# Designing a nanobody against a WXG100 family protein

The target is a WXG100 family type VII secretion target from Lapillicoccus.

Target sequence: MGVFAKGMDPAVIDASGDKFNQFKTELIDIANAVTSTVQTIHSNWEGTDASQFVSDWNGKKAQVTAAADTLGQLGQKLKSNAQQQQSTSAG

Starting nanobody, numbered sequentially along the chain: QVKLQESGGGLVQPGGSLRLSCASSVPLSRIVIMGWYRQAPGKQRELVAGILSTGKTRYADSVKGRFTISRDDAKNTVFLQMNSLTTEDTAVYYCNAHVLEYPDVVEYWGQGTQVTVSS

Folding the sequences together gives this model.
Amino acid sequence: MGVFAKGMDPAVIDASGDKFNQFKTELIDIANAVTSTVQTIHSNWEGTDASQFVSDWNGKKAQVTAAADTLGQLGQKLKSNAQQQQSTSAG
Amino acid sequence: QVKLQESGGGLVQPGGSLRLSCASSVPLSRIVIMGWYRQAPGKQRELVAGILSTGKTRYADSVKGRFTISRDDAKNTVFLQMNSLTTEDTAVYYCNAHVLEYPDVVEYWGQGTQVTVSS
């Protein structure tokens, strides 16, 4: 009977935490790439209320950044839980 | 690979209307900015209308009040409704999209559709 038959292996839980931290990084990278693209393209468009176009995107970026922070917090919780399980089992 | 396919161009009398369509081979949720540009003979390509993934729109001053850009996510299609056309609107109209292809945003163009306003 394996120690991990009922729950997840602490190493698997730790790796899942790493995946959430990776997702956080990817979301931030995406937000930065989109921001740069919107700013560059919009600054080259002539005419009217350029700031409103960028301002609308900046509002959505805040939502993406908040989601990235949540993924990071979930990743940290999973890694802490895995570490605690390993310490308990080693005793 | 992203493909953009324009349709709806043609010959129309002054004061008439046309509706252009741009079908995308990828979901519009992957598109950061999509829009319409036009190029008349001997002139530089210019923005006509754009739409962000957030739904915010922008128009060239010369078309404000006459043209409307919209999107249909279920059909992966962006439209340009062109009303009150004048001969100065005669041009090849191009669909343009900036598509998220992590970690980059990549620009794509359609082949263009001719709009001719003539009596």

Nothing here was measured: every structure and every effect on binding is a computed prediction.

## Step 1: p.Tyr102Ile

Problem: Is p.Tyr102Ile predicted to bind better, worse or the same as the template, our best design so far?

Solution: Worse. The binder's Tyr102, in CDR3, lies against the target's Glu26, Asp29 and Ile30 and hydrogen-bonds to Asp29. Isoleucine cannot make that bond, which may matter, but the variant has no reliable placement to inspect. The starting design remains the template.

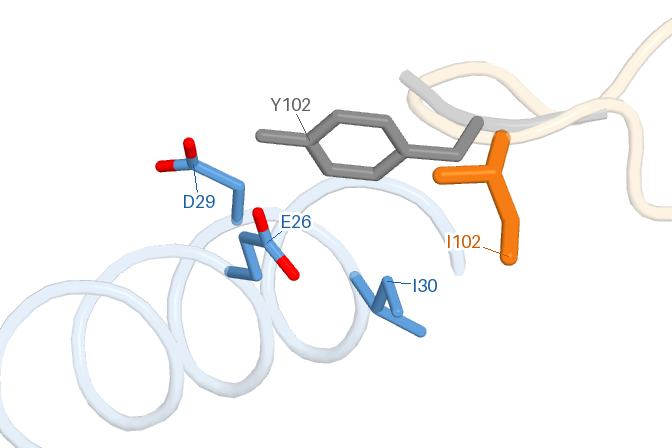
The binder's p.Tyr102Ile beside target Glu26, Asp29 and Ile30, with the old side chain gray, the new one orange and target residues blue. The close-ups each come from a single predicted structure, whose polar contacts are dashed; the text counts only contacts that most of the models share.

## Step 2: p.Ile33Leu/p.Lys56Tyr/p.Val105Asp

Problem: Would p.Ile33Leu/p.Lys56Tyr/p.Val105Asp be expected to bind less well than the template?

Solution: Yes, less well. In the template, Ile33 (CDR1) meets target Ile41, Trp45 and Phe53; Lys56 (CDR2) meets target Phe53 and Asp56; and Val105 (CDR3) meets target Ala33 and Thr37. Aspartate may suit that last, largely nonpolar patch poorly, but the variant's placement is uncertain and no mutation is isolated.

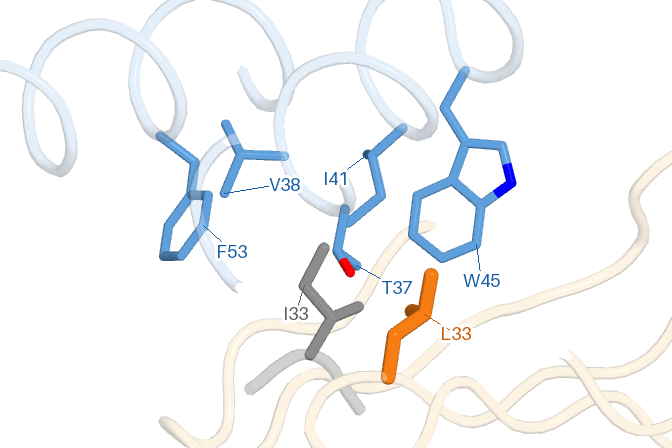
p.Ile33Leu near target Ile41, Trp45 and Phe53.

## Step 3: p.Thr54Val

Problem: True or false: p.Thr54Val would boost predicted affinity.

Solution: False; it stays about level, and we keep the template. The binder's Thr54, in CDR2, hydrogen-bonds to target Asp56 and touches Lys60. Valine has a similar shape without the hydroxyl, so the bond seems dispensable at this stage, although the variant's pose is unreliable.

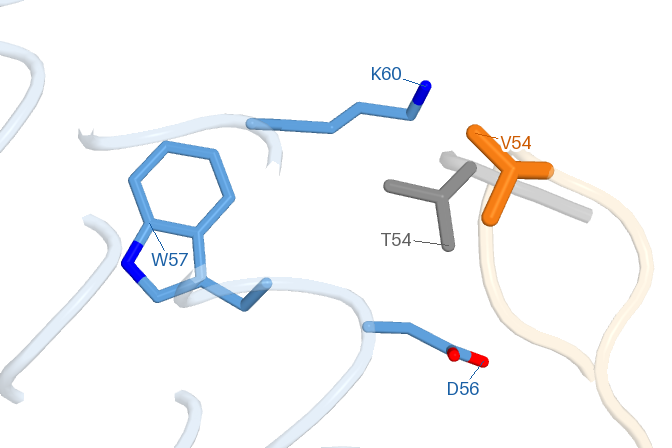
p.Thr54Val near target Asp56, Trp57 and Lys60.

## Step 4: p.Leu100Lys/p.Pro103Phe

Problem: Is p.Leu100Lys/p.Pro103Phe harmful or helpful to the modelled complex?

Solution: Harmful. In the template's CDR3, Leu100 rests on target Ile30, and Pro103 only grazes target Ala33. A charge beside Ile30 could be costly, as could replacing rigid proline with a bulky ring. With no dependable pose, we cannot tell which.

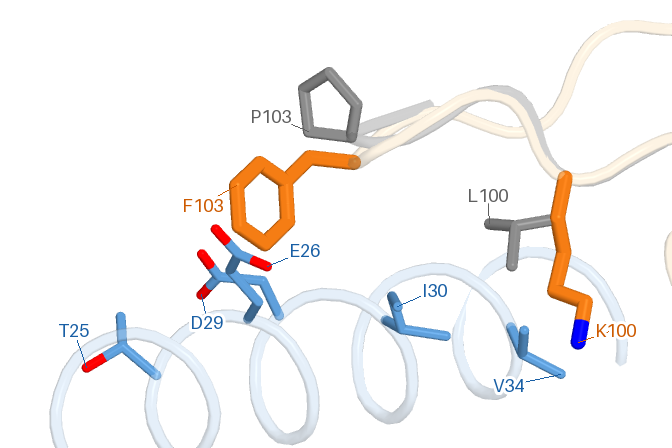
p.Leu100Lys/p.Pro103Phe laid onto the template's pose, near target Glu26, Asp29 and Ile30.

## Step 5: p.Thr54Gln/p.Lys56Tyr

Problem: Plainly put, does p.Thr54Gln/p.Lys56Tyr help or harm predicted binding?

Solution: Neither, really, so the template stands. Both original CDR2 residues contact target Asp56, and where their replacements sit is uncertain. Since Tyr56 is tolerated here, the other mutations in step 2 become likelier causes of that decline.

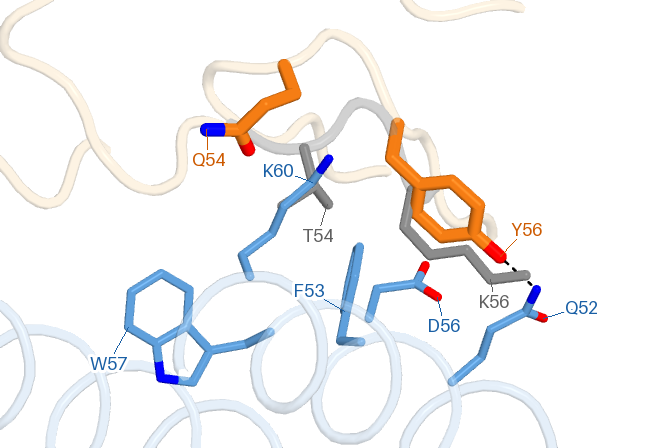
p.Thr54Gln/p.Lys56Tyr near target Phe53, Asp56 and Lys60.

## Step 6: p.Ile33Lys/p.Thr54Leu/p.Lys56Ser/p.Thr57Val

Problem: For predicted binding, is p.Ile33Lys/p.Thr54Leu/p.Lys56Ser/p.Thr57Val an upgrade or a downgrade?

Solution: A downgrade, with no trustworthy pose. The binder's Thr57, in CDR2, had no lasting contact, and its positions 54 and 56 have tolerated change. Suspicion therefore falls on Lys33, a charge where isoleucine faced the target's hydrophobic Ile41, Trp45 and Phe53, though it is not tested alone.

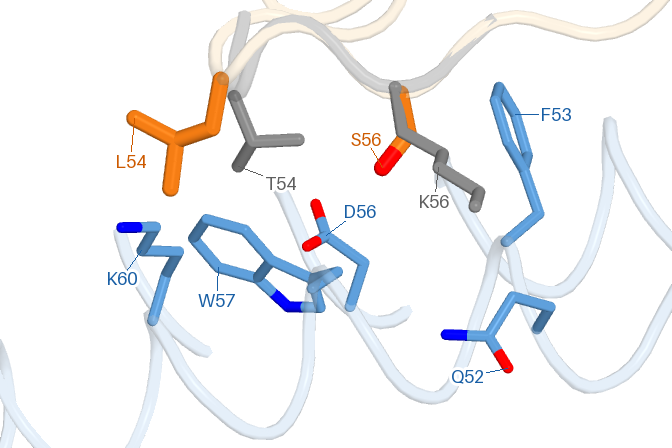
p.Thr54Leu/p.Lys56Ser laid onto the template's pose, near target Phe53, Asp56 and Lys60.

## Step 7: p.Lys56Thr

Problem: Should p.Lys56Thr bind better, worse or the same as the template in the model?

Solution: Better, and it becomes the template. The binder's lysine touched target Phe53 and Asp56; threonine keeps only Phe53. The contacts alone do not explain the gain, but a short, branched side chain may lose less freedom on settling against the ring.

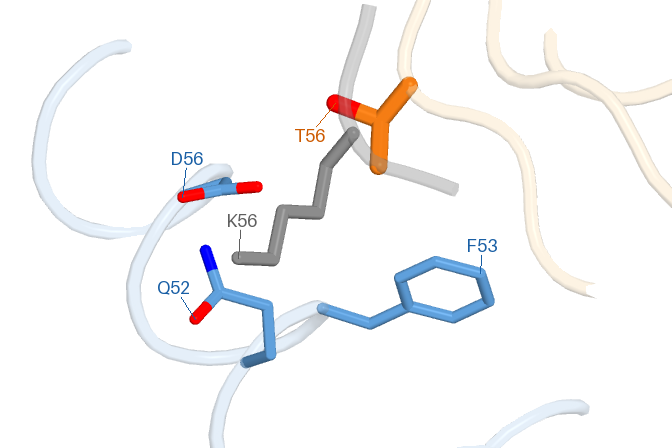
p.Lys56Thr near target Gln52, Phe53 and Asp56.

## Step 8: p.Ile33Phe/p.Pro103Thr

Problem: Would p.Ile33Phe/p.Pro103Thr be predicted to bind less well than the template?

Solution: No, it should bind better, and both mutations carry forward. The binder's Phe33 reaches target Trp45 as well as Ile41 and Phe53, which were all that isoleucine touched in this template. Thr103 settles against target Glu26, Asp29 and Ile30, where proline made only glancing contact. Meanwhile, the binder's Tyr102 moves its hydrogen bond from Asp29 to Glu26, and its His98 leaves Ile41. Fuller packing at either site could explain the gain.

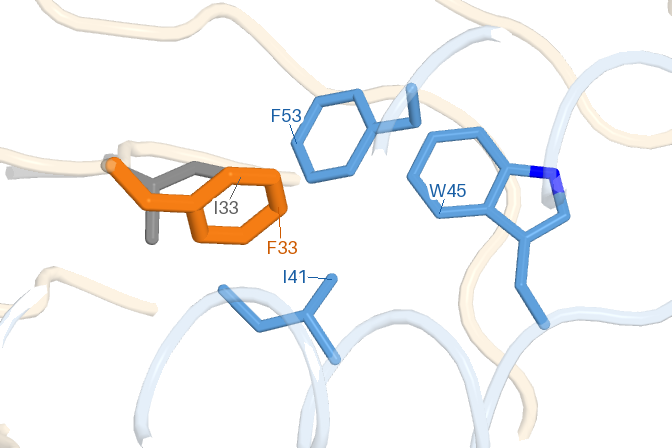
p.Ile33Phe near target Ile41, Trp45 and Phe53.

## Step 9: p.Ser53Phe/p.Arg58Lys/p.Tyr59Asp/p.Tyr102Gly

Problem: True or false: p.Ser53Phe/p.Arg58Lys/p.Tyr59Asp/p.Tyr102Gly would raise computed affinity.

Solution: True, it rises, and all four enter the template. In CDR2, the binder's new Phe53 meets target Trp57, where serine had no steady partner. Lys58 stays against target Trp45, Asp49 and Phe53 but lacks arginine's salt bridge to Asp56. Framework Ala60 also gains target Trp45.

Position 59 loses its backbone hydrogen bond to target Asp49, framework Lys64 its salt bridge to Asp49, and position 102 its hydrogen bond to Glu26. New nonpolar contact may outweigh these losses, though no single mutation can claim the credit. Tyr102 is evidently dispensable here, so step 1 may reflect isoleucine's shape or the earlier surroundings.

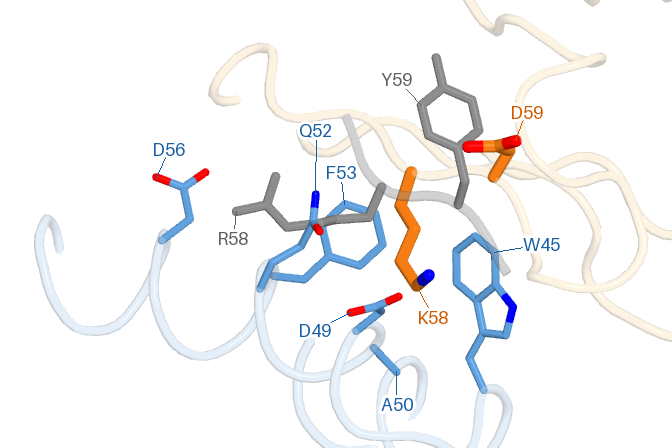
p.Arg58Lys/p.Tyr59Asp near target Trp45, Asp49, Phe53 and Asp56.

## Step 10: p.Leu52Phe

Problem: Is p.Leu52Phe predicted to be harmful or helpful to the complex?

Solution: Harmful. The binder's Leu52, in CDR2, touches target Phe53 and Asp56. Phenylalanine keeps Phe53 and trades Asp56 for Val38 and Trp57, while the binder's Ala60 loses Trp45. The new partners look suitable, but the larger ring may disturb the fit nearby.

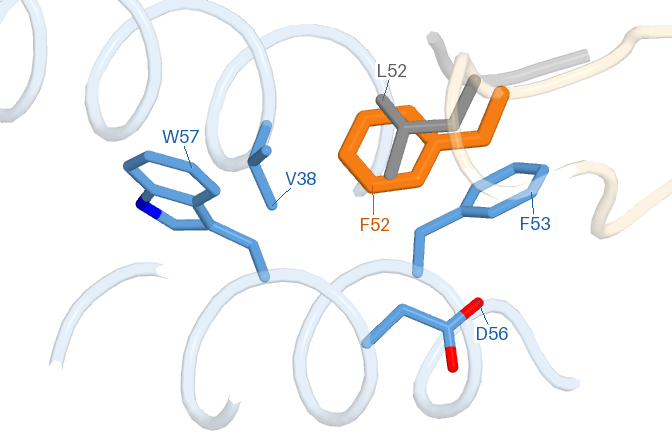
p.Leu52Phe near target Val38, Phe53, Asp56 and Trp57.

## Step 11: p.Val32Ile/p.Phe53Tyr

Problem: Does p.Val32Ile/p.Phe53Tyr help or harm modelled binding?

Solution: Harms. The binder's position 32, in CDR1, still meets target Val34, and its position 53 still meets Trp57. Its Lys58 even gains a hydrogen bond to the backbone of target Asp49, and its Val105 gains Val34. These contacts leave the decline unexplained.

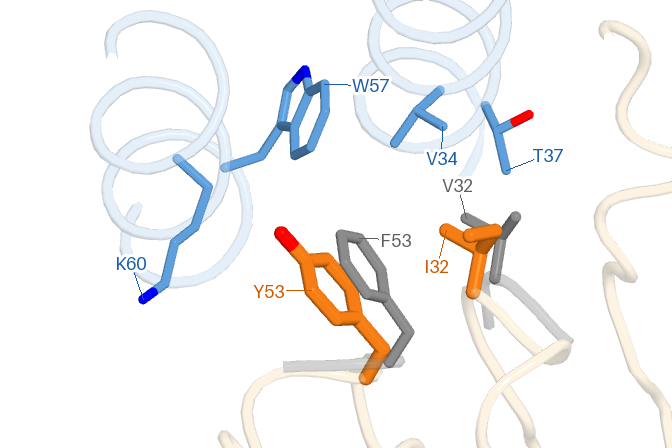
p.Val32Ile/p.Phe53Tyr near target Val34 and Trp57.

## Step 12: p.Phe33Leu/p.Ile51Thr/p.Phe53Asp/p.Val105Ile

Problem: Is p.Phe33Leu/p.Ile51Thr/p.Phe53Asp/p.Val105Ile an expected upgrade or downgrade for binding?

Solution: A large downgrade, with no credible placement. The binder loses the ring facing target Ile41 and Phe53, and the ring facing Trp57 becomes a charge. Those changes seem the likeliest causes. Its Ile51, in CDR2, only brushed target Phe53, and isoleucine at 105 preserves the nonpolar character beside target Ala33 and Thr37.

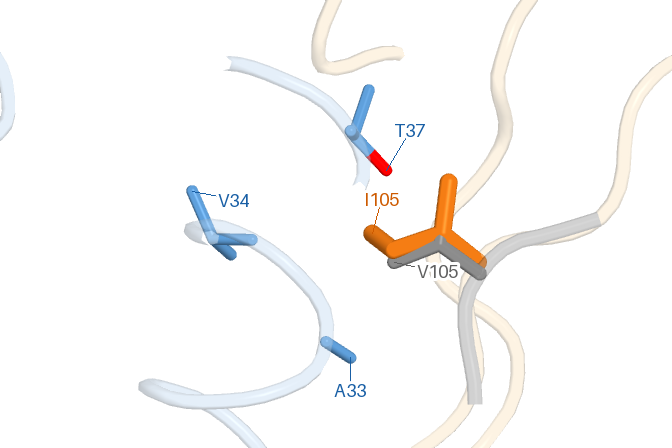
p.Val105Ile near target Ala33, Val34 and Thr37.

## Step 13: p.Val32Glu

Problem: Is p.Val32Glu better, worse or the same as the template for predicted binding?

Solution: Far worse. Like valine, the binder's glutamate touches target Val34. It adds a hydrogen bond to target Thr37, while the binder's Val105 loses that residue. The bond probably cannot repay the cost of stripping water from a carboxylate beside a hydrophobic side chain.

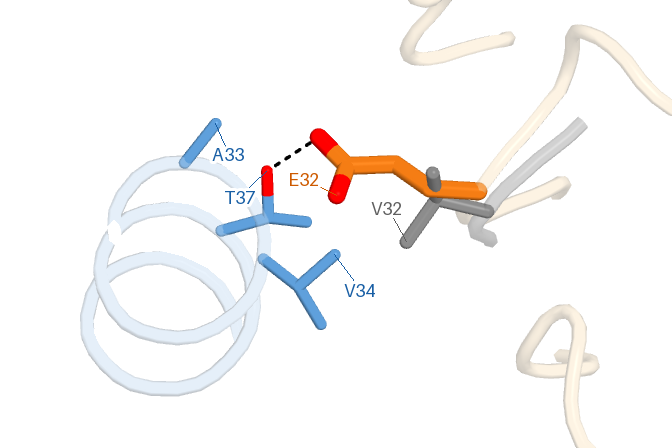
p.Val32Glu near target Ala33, Val34 and Thr37.

## Step 14: p.Thr54His/p.Leu100Met

Problem: Would p.Thr54His/p.Leu100Met bind less well than the template in the model?

Solution: Yes, much less well. The binder's His54 keeps threonine's hydrogen bond to target Asp56 and its contact with Lys60, and Met100 still meets target Ile30. Only the contact between binder Ala60 and target Trp45 disappears, which hardly accounts for so large a drop.

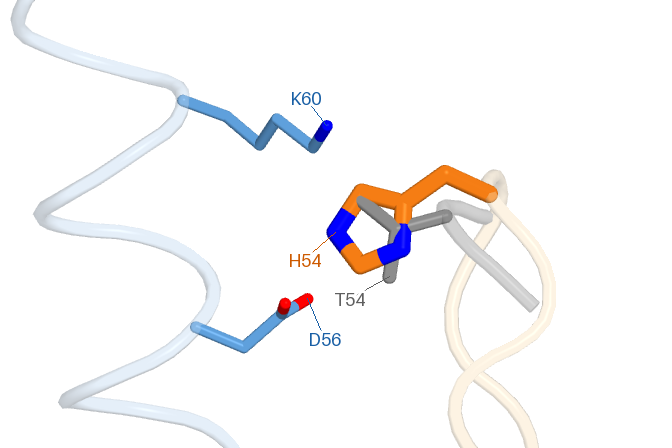
p.Thr54His near target Asp56 and Lys60.

## Step 15: p.Thr56Ala/p.Lys58Arg

Problem: True or false: p.Thr56Ala/p.Lys58Arg would increase predicted affinity.

Solution: False; it falls. In this template, Thr56 touches target Gln52 and Phe53 and hydrogen-bonds to Asp56. Alanine retains only Phe53. The binder's Arg58 keeps all of lysine's partners, and its Phe53 gains target Val34, so trimming the threonine is the likelier cause.

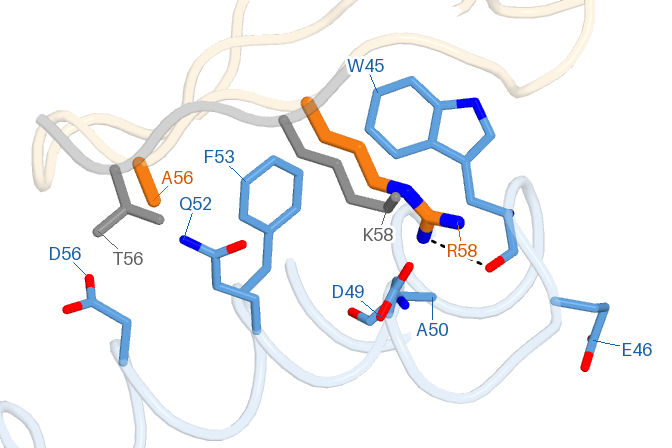
p.Thr56Ala/p.Lys58Arg near target Trp45, Gln52, Phe53 and Asp56.

## Step 16: p.Gly50Arg/p.Leu52Met/p.Asp104Tyr/p.Val105Asp

Problem: Is p.Gly50Arg/p.Leu52Met/p.Asp104Tyr/p.Val105Asp harmful or helpful to the computed complex?

Solution: Very harmful, and no firm pose emerges. The binder's Gly50, in CDR2, skims target Trp45 and Phe53, so arginine may find no room. Leu52's fit against target Phe53 is also altered. In CDR3, Asp104 had scant contact with target Ala33, while aspartate at 105 again puts a charge by Ala33 and Thr37. The blame cannot be divided.

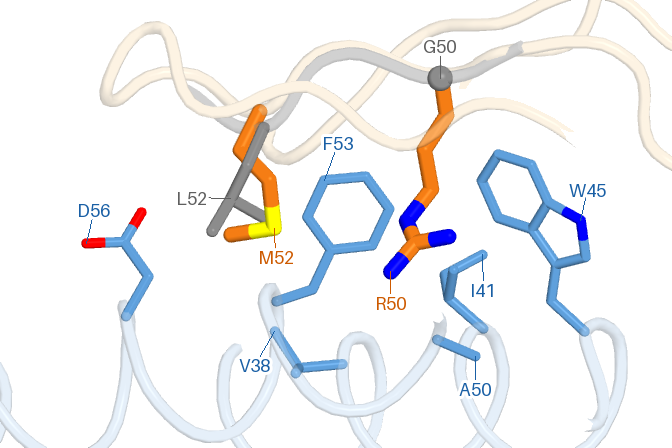
p.Gly50Arg/p.Leu52Met laid onto the template's pose, near target Trp45, Phe53 and Asp56.

## Step 17: p.Phe33Gln/p.Thr54Val

Problem: Simply stated, does p.Phe33Gln/p.Thr54Val help or harm expected binding?

Solution: It harms greatly, and the binder shifts position. Its Gln33 touches target Ile41 and Trp45 but loses Phe53, and Val54 keeps Lys60 but loses Asp56. The binder's Lys58 also leaves target Phe53, though it gains a hydrogen bond to the Glu46 backbone. Val54 was neutral in step 3, on an earlier template, so polar glutamine in the hydrophobic patch is the stronger suspect.

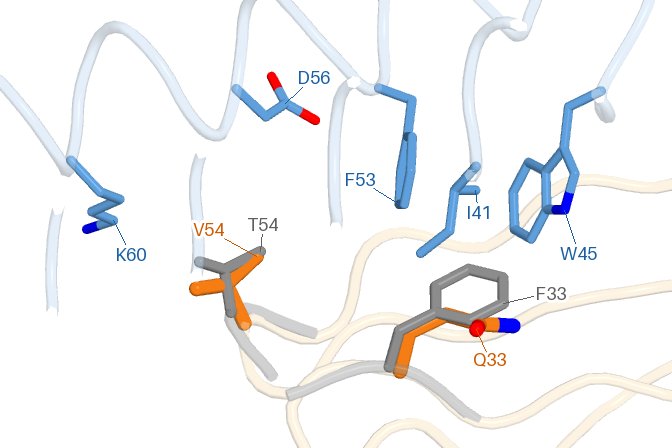
p.Phe33Gln/p.Thr54Val near target Ile41, Trp45, Phe53 and Asp56.

## Step 18: p.Met34Gly/p.Thr57Gln/p.Asp59Ala

Problem: For modelled binding, is p.Met34Gly/p.Thr57Gln/p.Asp59Ala an upgrade or a downgrade?

Solution: An upgrade, and all three join the template. The binder's position 34, in CDR1, has no steady contact before or after, and positions 57 and 59 only brush the target. Their neighbors gain: Lys58 reaches target Thr48, and the backbone of framework Asp61 hydrogen-bonds to it. Removing the binder's Asp59 may ease the approach to this loop, which carries the target's Asp49, but that mutation is not isolated.

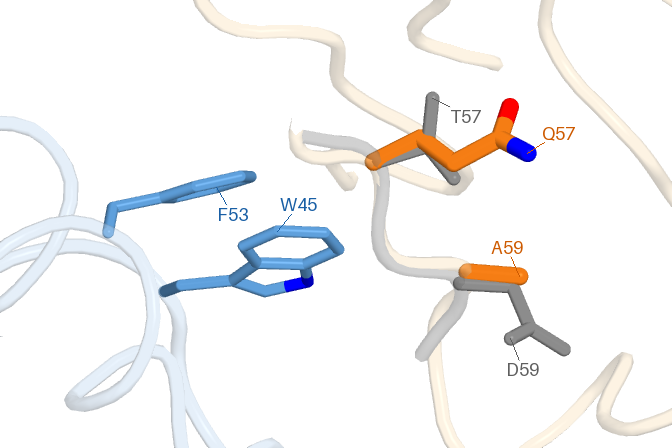
p.Thr57Gln/p.Asp59Ala near target Trp45 and Phe53.

## Step 19: p.Leu52Ile/p.Leu100Arg/p.Val105Ile

Problem: Is p.Leu52Ile/p.Leu100Arg/p.Val105Ile predicted to bind better, worse or the same as the template?

Solution: Worse. The binder's Ile52 adds target Asp56 to Phe53, Arg100 brings a charge against target Ile30, and Ile105 trades target Thr37 for Val34. New hydrogen bonds form to target Asn44 and Gln52, but framework Leu47 loses its backbone bond to Trp45, and binder Lys58 leaves Thr48. The charge or the loosened hold on that loop could be responsible.

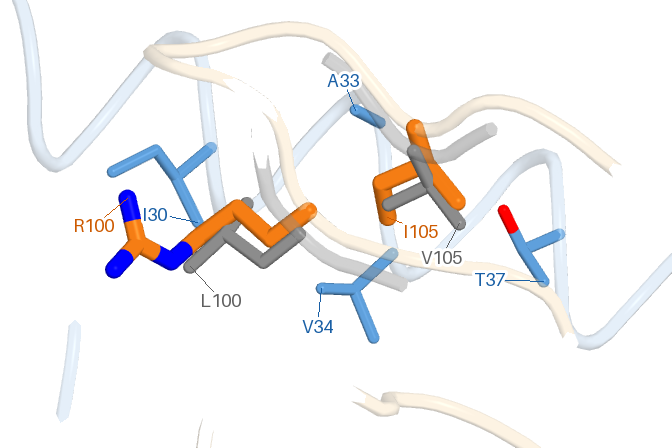
p.Leu100Arg/p.Val105Ile near target Ile30, Ala33, Val34 and Thr37.

## The final design

The best design is the template from step 18, combining steps 7, 8, 9 and 18. It is predicted to bind far better than the start, with a confidently modelled interface.

Final sequence: QVKLQESGGGLVQPGGSLRLSCASSVPLSRIVFGGWYRQAPGKQRELVAGILFTGTQKAADSVKGRFTISRDDAKNTVFLQMNSLTTEDTAVYYCNAHVLEGTDVVEYWGQGTQVTVSS

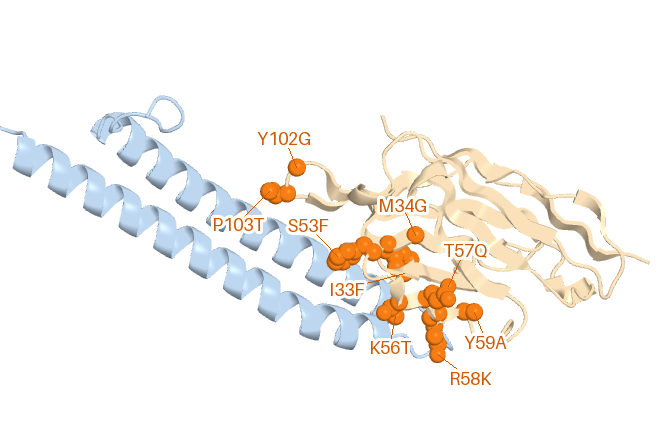
The final complex, with the target pale blue, the binder pale orange and side chains that differ from the start as orange spheres.

## What this target wants

The predictions favor hydrophobic cover for the target's helices. Binder Phe33 meets target Ile41 and Phe53, binder Leu52 meets that same Phe53, and binder Phe53 meets Trp57. Modest nonpolar side chains suit the neighboring stretch: binder Val32 against target Val34, Leu100 against Ile30, and Val105 against Ala33 and Thr37.

Short hydroxyl-bearing residues are favored beside the target's acidic ones. Binder Thr54 and Thr56 hydrogen-bond to target Asp56, and binder Thr103 lies against Glu26, Asp29 and Ile30. The target's loop around Trp45 and Thr48 is held by binder Lys58 and Ala60, with backbone hydrogen bonds from Leu47 and Asp61.

The predictions disfavor a charge at binder position 32 and a ring at 52, each tested alone. Less certainly, since they came in combinations, they disfavor polar or charged residues at 33, 53, 100 and 105, bulk at 50, and trimming Thr56. Matching the chemistry and space of each patch appears to count for more than adding contacts.